The starting design is an 87-residue helical minibinder set against a DUF1653 domain-containing protein from Candidatus Kaiserbacteria. All structures and binding effects described here are computed, and however plausible, none has been measured.

Target sequence: MIETLRENPKEVFKKGDLVKFKEGIDLTAFGSEFQAATAYRVLHFEHHDDEGGDAVWIGPNDMSPQDVEDFQPELAVELRQEKYKRVFPVATAHLRKVLN

Starting binder sequence: SEKLLEELLKVAKELILEFKDKDDPQEFGKVARERLKKVIPSQLMINIIIQKTIKFLEKFRASRGGISIDEIMEEAREVFEKALALQ

A model of the two together, with the target as the first chain:
Amino acid sequence: MIETLRENPKEVFKKGDLVKFKEGIDLTAFGSEFQAATAYRVLHFEHHDDEGGDAVWIGPNDMSPQDVEDFQPELAVELRQEKYKRVFPVATAHLRKVLN
Amino acid sequence: SEKLLEELLKVAKELILEFKDKDDPQEFGKVARERLKKVIPSQLMINIIIQKTIKFLEKFRASRGGISIDEIMEEAREVFEKALALQ
């Protein structure tokens, strides 16, 4: 058996989960949108069968439950609705769930 | 790679110039996805590049000629380079 690099254990992410960036991730590569100590809300999970892998759209953890429920990626990208201005896609590999 | 970065910057520059006077976010998103999927096989990266390009388009418009397209693209280069490094 050819032993490729082991895939990290996948965390299962779903709408409403609270997440933080894993320790050691260089957040300057994400720009100024993110902070290491801050928890973010998962608004949408995307499974991708491509080289980029799975992603989640995350936003501020103080968004209303209705805004979280209603979110679709189009609202942040194509429609550019103001309430979703701070919602961005991030690879699941960079994130961990907050245990609560 | 350097070649991928240059292709992305070319697509972004074309989009910014094409849409600098055309305020149509849905058409922008449609056209951007169509062009970027020919360059990048990652849907995550496509979404990241689109959001970054929108920010530069808005900055270019807001400057009202005060910032040249070349200055915008020099700034974008660093941003796109960092985005690609995360992959």

The binder's third helix makes most of the contacts, lying across target strands that carry Ala55, Trp57 and Phe88 to Ala91, and reaching target Val77 and Arg80. Its second helix meets target Glu78 to Arg80, and its fourth rests on target Ala29 and Phe30. Each step alters the parent sequence, meaning the best design so far, and is compared with it.

Step 1 is N47F/K82Q. Binder Asn47, in the third helix, packs against target Trp57, while Lys82, in the fourth, touches target Ala29. The pair is expected to reduce affinity sharply. Phe47 still meets Trp57, but Gln82 finds no steady partner, and binder Gln51 loses target Val77 and its hydrogen bond to the target Val87 backbone. The bulky ring may displace its neighbour, though either substitution could be responsible.

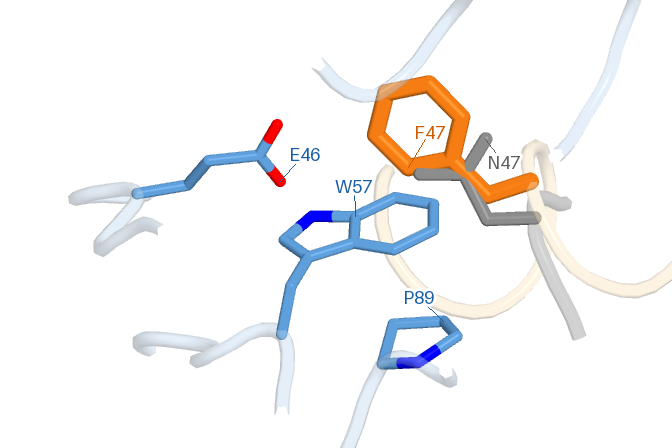
N47F beside target Glu46, Trp57 and Pro89, with the old side chain gray, the new one orange and target residues blue. Each close-up shows one of several predicted models, with close polar atoms joined by dashes; a bond that most other predictions lack is treated as absent in the text.

Step 2, R33V/Q87H, replaces binder Arg33, a second-helix residue salt-bridged to target Glu78, and the terminal Gln87, which grazes target Gly52. The modelled interaction gets much weaker. Val33 has no lasting contact, His87 only brushes target Ala91 and His94, and binder Leu44 loses target Val90. The missing salt bridge is the likeliest cause, although it is not isolated here.

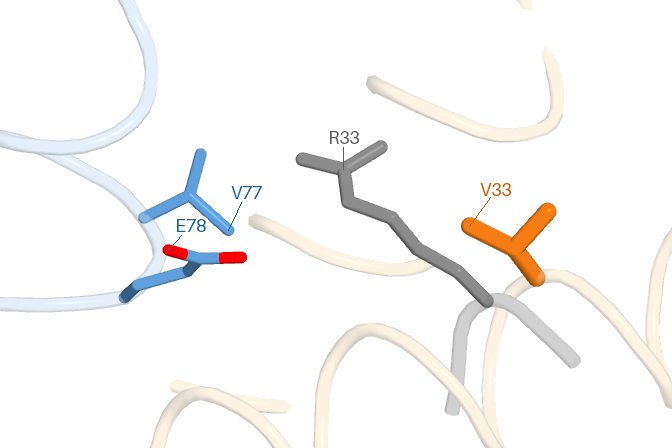
R33V with target Val77 and Glu78.

Step 3 brings L44K/I48V to the third helix. Binder Leu44 sits among target Ala55, Pro89, Val90 and Ala91, whereas Ile48 hardly reaches Pro89. The predicted effect is strongly negative. No reliable bound arrangement emerges, so new contacts cannot be read. Placing a charge in leucine's nonpolar niche is probably costlier than trimming Ile48.

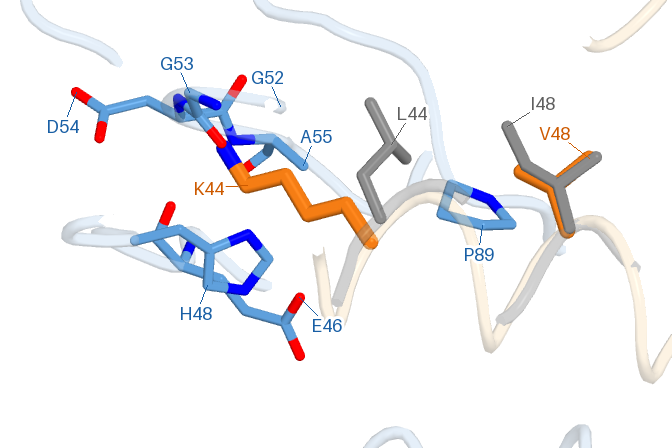
L44K/I48V overlaid on the parent's pose, near target His48, Gly52, Ala55 and Pro89.

Step 4 changes that lightly engaged isoleucine alone, with I48M. This is predicted to be harmless but no real gain, and the parent stays. Met48 reaches target Phe30, so the extra nonpolar contact apparently adds little.

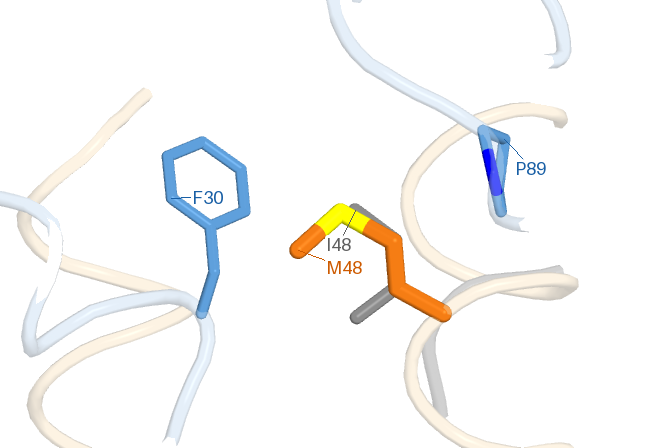
I48M with target Phe30 and Pro89.

In step 5, I50E puts an acid where binder Ile50, in the third helix, packs against target Val77. Predicted affinity falls steeply. Glu50 still touches Val77, and binder Arg33 gains packing on target Glu78. A carboxylate probably pays heavily for shedding water beside a valine, which offers no polar partner.

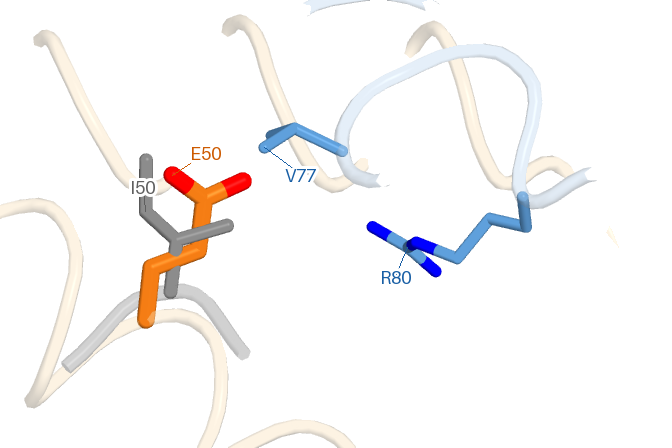
I50E with target Val77 and Arg80.

Step 6, N47L, swaps the binder amide lying on target Trp57 for a hydrocarbon of similar size. The substitution is predicted to be harmful. Leu47 touches both Trp57 and target Pro89, yet binder Ile50 and Gln51 lose target Val77. Better local packing may come at the expense of how the helix sits.

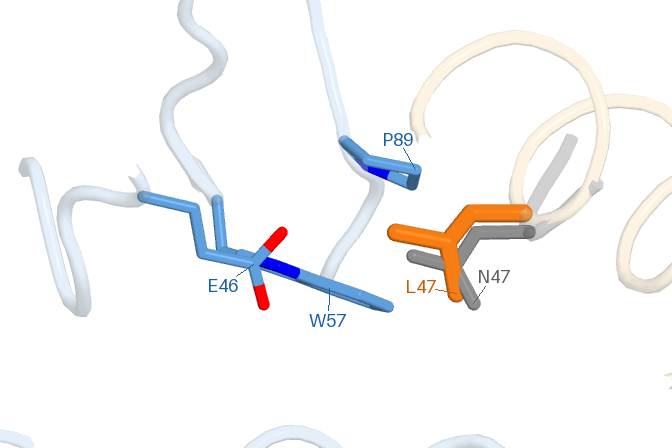
N47L with target Glu46, Trp57 and Pro89.

Step 7 is I50N/Q51R. Both binder residues touch target Val77, and Gln51 also packs on target Phe88 and hydrogen-bonds to the target Val87 backbone. The modelled interaction weakens. Arg51 bonds to the backbone at target Ala76, Tyr84, Lys85 and Val87, but Asn50 has no stable contact. The salt bridges from binder Arg33 to target Glu78 and binder Glu58 to target Arg80 also vanish, losses that seem to outweigh the new bonds.

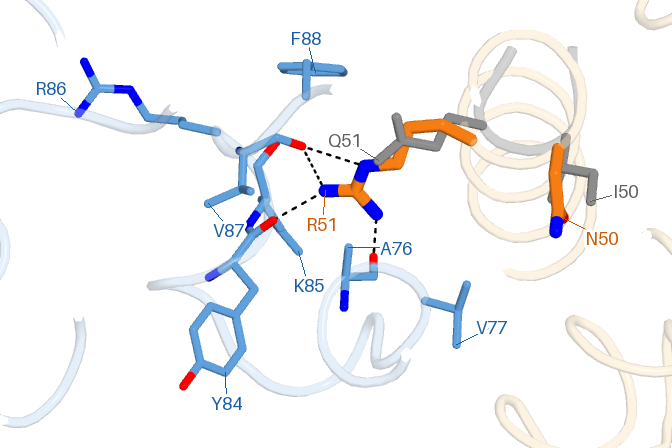
I50N/Q51R with target Ala76, Val77 and Tyr84 to Phe88.

Step 8, R33F, alters only the binder arginine paired with target Glu78. It is expected to reduce affinity greatly. Phe33 makes no steady contact with the target. As with valine in step 2, a nonpolar side chain cannot replace the charge pair, which suggests that this salt bridge matters.

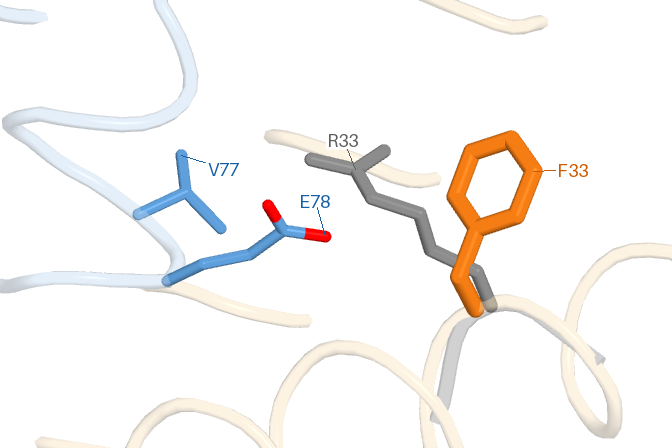
R33F with target Val77 and Glu78.

Step 9 combines N47F/Q51M, changing the binder's contacts with target Trp57 and with target Val77, Val87 and Phe88. The predicted effect is negative. Phe47 stays on Trp57, and Met51 packs against target Trp57, Phe88 and Pro89 without the backbone hydrogen bond. Binder Ile50 loses Val77 and binder Glu58 loses target Arg80, so the helix may again have shifted.

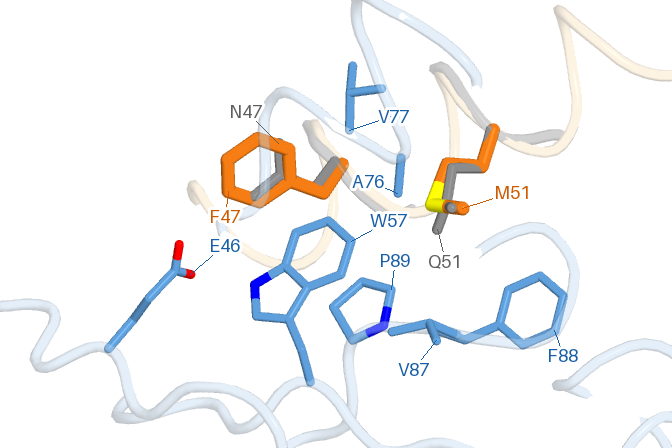
N47F/Q51M with target Trp57, Val77, Phe88 and Pro89.

Step 10 is Q43E/N47H. Binder Gln43, early in the third helix, packs on target His48 and bonds through its backbone to target Asp50, while Asn47 lies on target Trp57. Together they are predicted to be very harmful. All those contacts survive, and His47 adds a hydrogen bond to target Glu46, so the contacts do not explain the drop. Repulsion between Glu43 and the acidic target loop around Asp50 is one possibility.

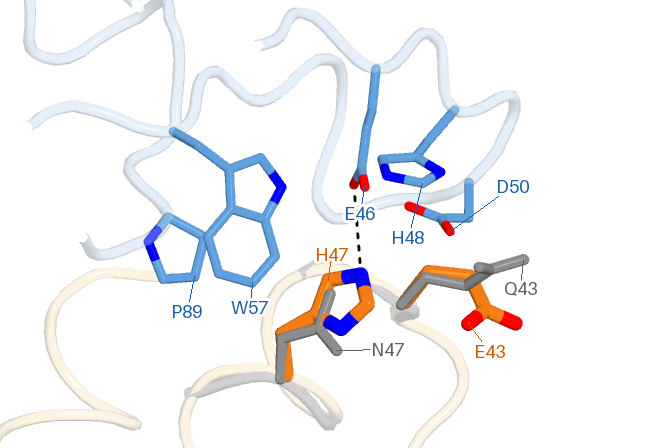
Q43E/N47H with target Glu46, His48, Asp50 and Trp57.

With N47Y, step 11 places a phenol at the binder position facing target Trp57. Affinity is expected to decline. Tyr47 keeps Trp57 and both packs on and hydrogen-bonds to target Glu46. The contacts give no clear reason, but this position appears to prefer asparagine's compact amide.

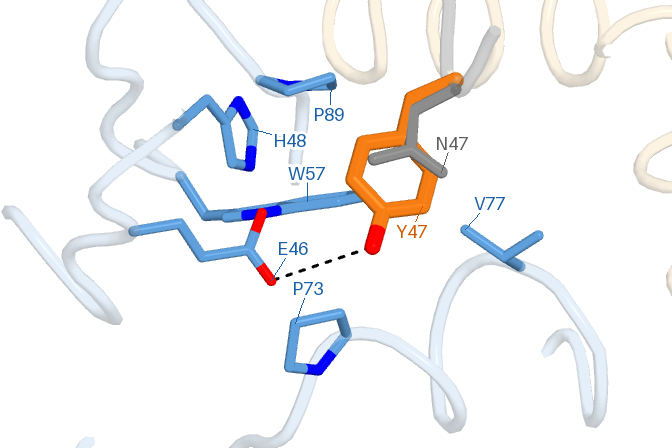
N47Y with target Glu46, His48, Trp57 and Pro89.

Step 12 is Q26K/I48Q. Binder Gln26, in the second helix, rests on target Leu79, and Ile48 only skims target Pro89. The pair is expected to enhance affinity and becomes the parent sequence. Lys26 packs on target Glu78, and their backbones form a hydrogen bond. Gln48 packs on target Phe88 and Pro89 and bonds to the Pro89 backbone. Binder Gln51 and Lys52 gain aromatic contacts, although Ile50 and Gln51 lose target Val77. Satisfying an exposed backbone group and bringing a positive charge near Glu78 could both help, and the credit cannot be divided.

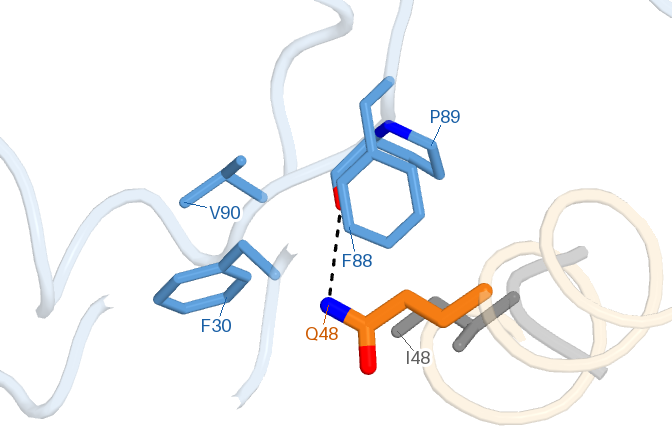
I48Q with target Phe30, Phe88, Pro89 and Val90.

In step 13, I54F enlarges a third-helix binder residue that packs on target Arg80. The modelled interaction gets weaker. Phe54 keeps Arg80, and binder Ile50 and Gln51 regain target Val77, but binder Pro25 and Lys26 stop packing on target Glu78 and Gln51 leaves target Trp57. The ring may be too large for the neighbouring contacts to hold.

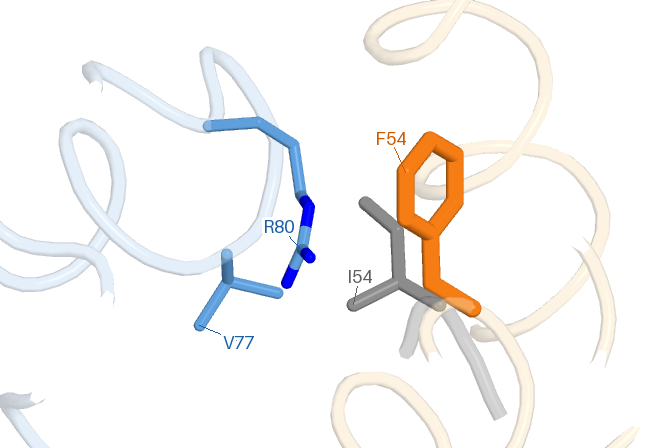
I54F with target Val77 and Arg80.

Step 14 tries Q51M alone, where binder Gln51 now touches target Trp57 and Phe88 and bonds to the target Val87 backbone. The predicted effect is neutral, and the parent is kept. Met51 packs on target Trp57, Ala76 and Phe88, perhaps offsetting the lost hydrogen bond and the lost bridge from binder Glu58 to target Arg80. This points to Phe47 as the liability in step 9, though the parent differed there.

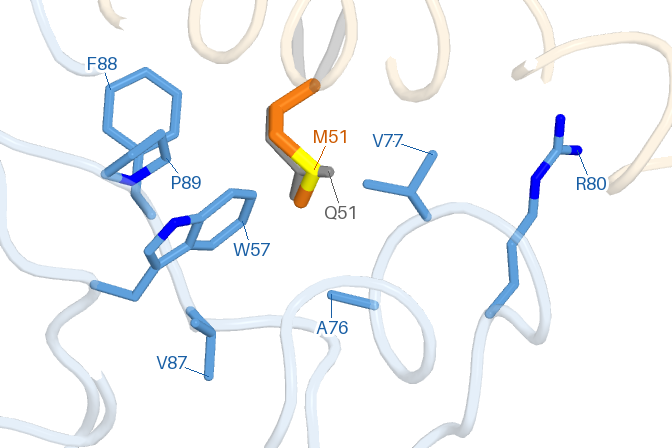
Q51M with target Trp57, Ala76, Val87 and Phe88.

Step 15 is K52M. Binder Lys52, in the third helix, packs on target Phe30 and Phe88 and hydrogen-bonds to the Phe30 backbone. The substitution is predicted to be helpful and joins Q26K/I48Q in the parent sequence. Met52 keeps both rings without the hydrogen bond. Binder Lys82 gains a salt bridge to target Asp26, while binder Lys26 stops packing on target Glu78. Methionine probably offers lysine's flexible reach without the cost of holding a charge among aromatic rings.

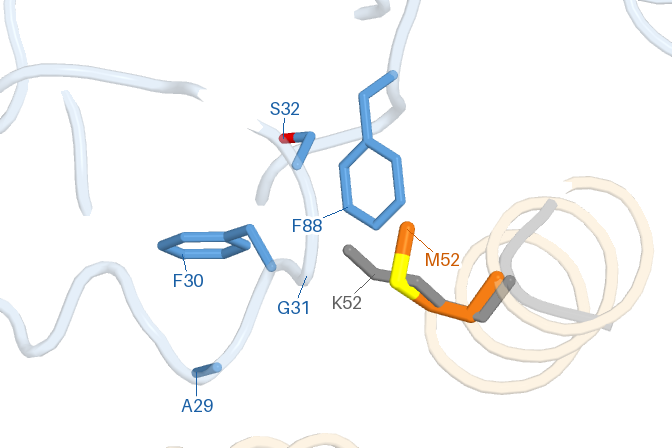
K52M with target Ala29, Phe30, Gly31 and Phe88.

Step 16, L44H/M52R, changes binder Leu44, nestled against target Ala55 and Pro89 to Ala91, and Met52, on target Phe30 and Phe88. The modelled interaction becomes far weaker. His44 bonds to the target Gly52 backbone but loses Pro89 and Val90. Arg52 keeps both rings and bonds to the Phe30 backbone, while binder Lys82 loses target Asp26. Both substitutions bring polarity to nonpolar surfaces, and either may do the damage.

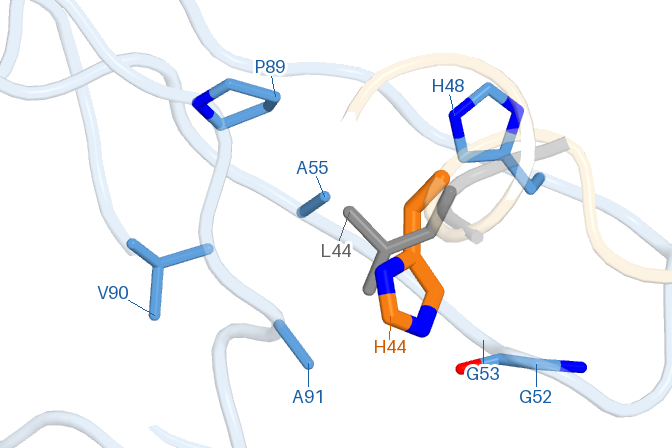
L44H with target Gly52, Ala55, Pro89, Val90 and Ala91.

Step 17, Q48F, replaces the binder glutamine that packs on target Phe88 and Pro89 and bonds to the Pro89 backbone. It is expected to reduce affinity. Phe48 turns to target Phe30, which binder Met52 no longer touches, and binder Glu58 loses its bridges to target Arg80 and Lys85. Like methionine in step 4, phenylalanine reaches Phe30 to no benefit, suggesting that glutamine's backbone bond is worth more.

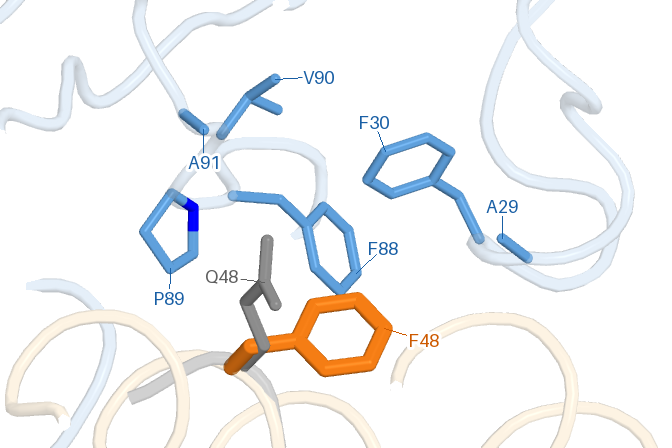
Q48F with target Phe30, Phe88 and Pro89.

Step 18 is N47V/I50R, with binder Asn47 now on target Trp57 and Pro89 and Ile50 on target Val77. The pair is predicted to be harmful. Val47 and Arg50 keep those partners, but target Glu78 loses both its backbone bond to binder Lys26 and its salt bridge to binder Arg33. Disturbance of the second helix's hold is a likely reason, though neither substitution can be singled out.

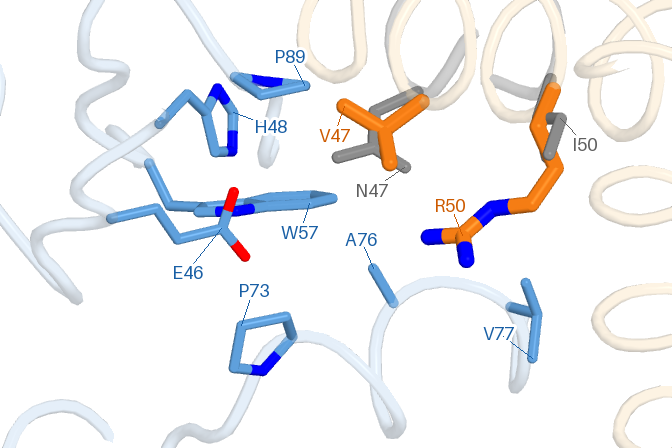
N47V/I50R with target Trp57, Val77 and Pro89.

The best design overall is the parent from step 15, carrying Q26K/I48Q/K52M. Its interface is modelled with confidence, and it is predicted to bind far better than the starting design.

Final binder sequence: SEKLLEELLKVAKELILEFKDKDDPKEFGKVARERLKKVIPSQLMINQIIQMTIKFLEKFRASRGGISIDEIMEEAREVFEKALALQ

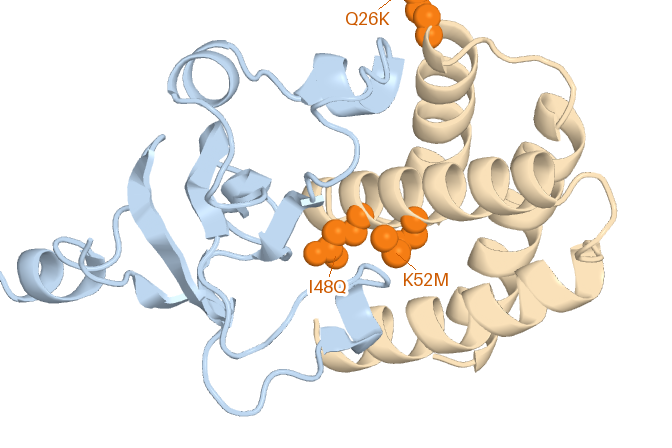
The whole final complex, with the target pale blue, the binder pale orange and the side chains that differ from the start as orange spheres.

The predictions favor a binder whose third helix covers the target's nonpolar surfaces with moderately sized side chains: Leu44 against target Ala55 and Pro89 to Ala91, Ile50 on target Val77, Ile54 on target Val77 and Arg80, and Met52 on target Phe30 and Phe88. Among these they favor amides, with binder Asn47 on target Trp57 and binder Gln48 bonded to the target Pro89 backbone. Binder position 51 accepts glutamine or methionine.

At the edges, the models favor keeping binder Arg33 paired with target Glu78, with binder Lys26 alongside. The best design also bridges binder Glu58 to target Arg80 and Lys85, and binder Lys82 to target Asp26, though neither is tested alone. The predictions argue against removing Arg33, against charged or polar residues at binder positions 44 and 50, against a charge at 52, and against aromatic rings at 47, 48 and 54. Added contacts often bring no predicted gain, especially when neighbouring residues lose theirs.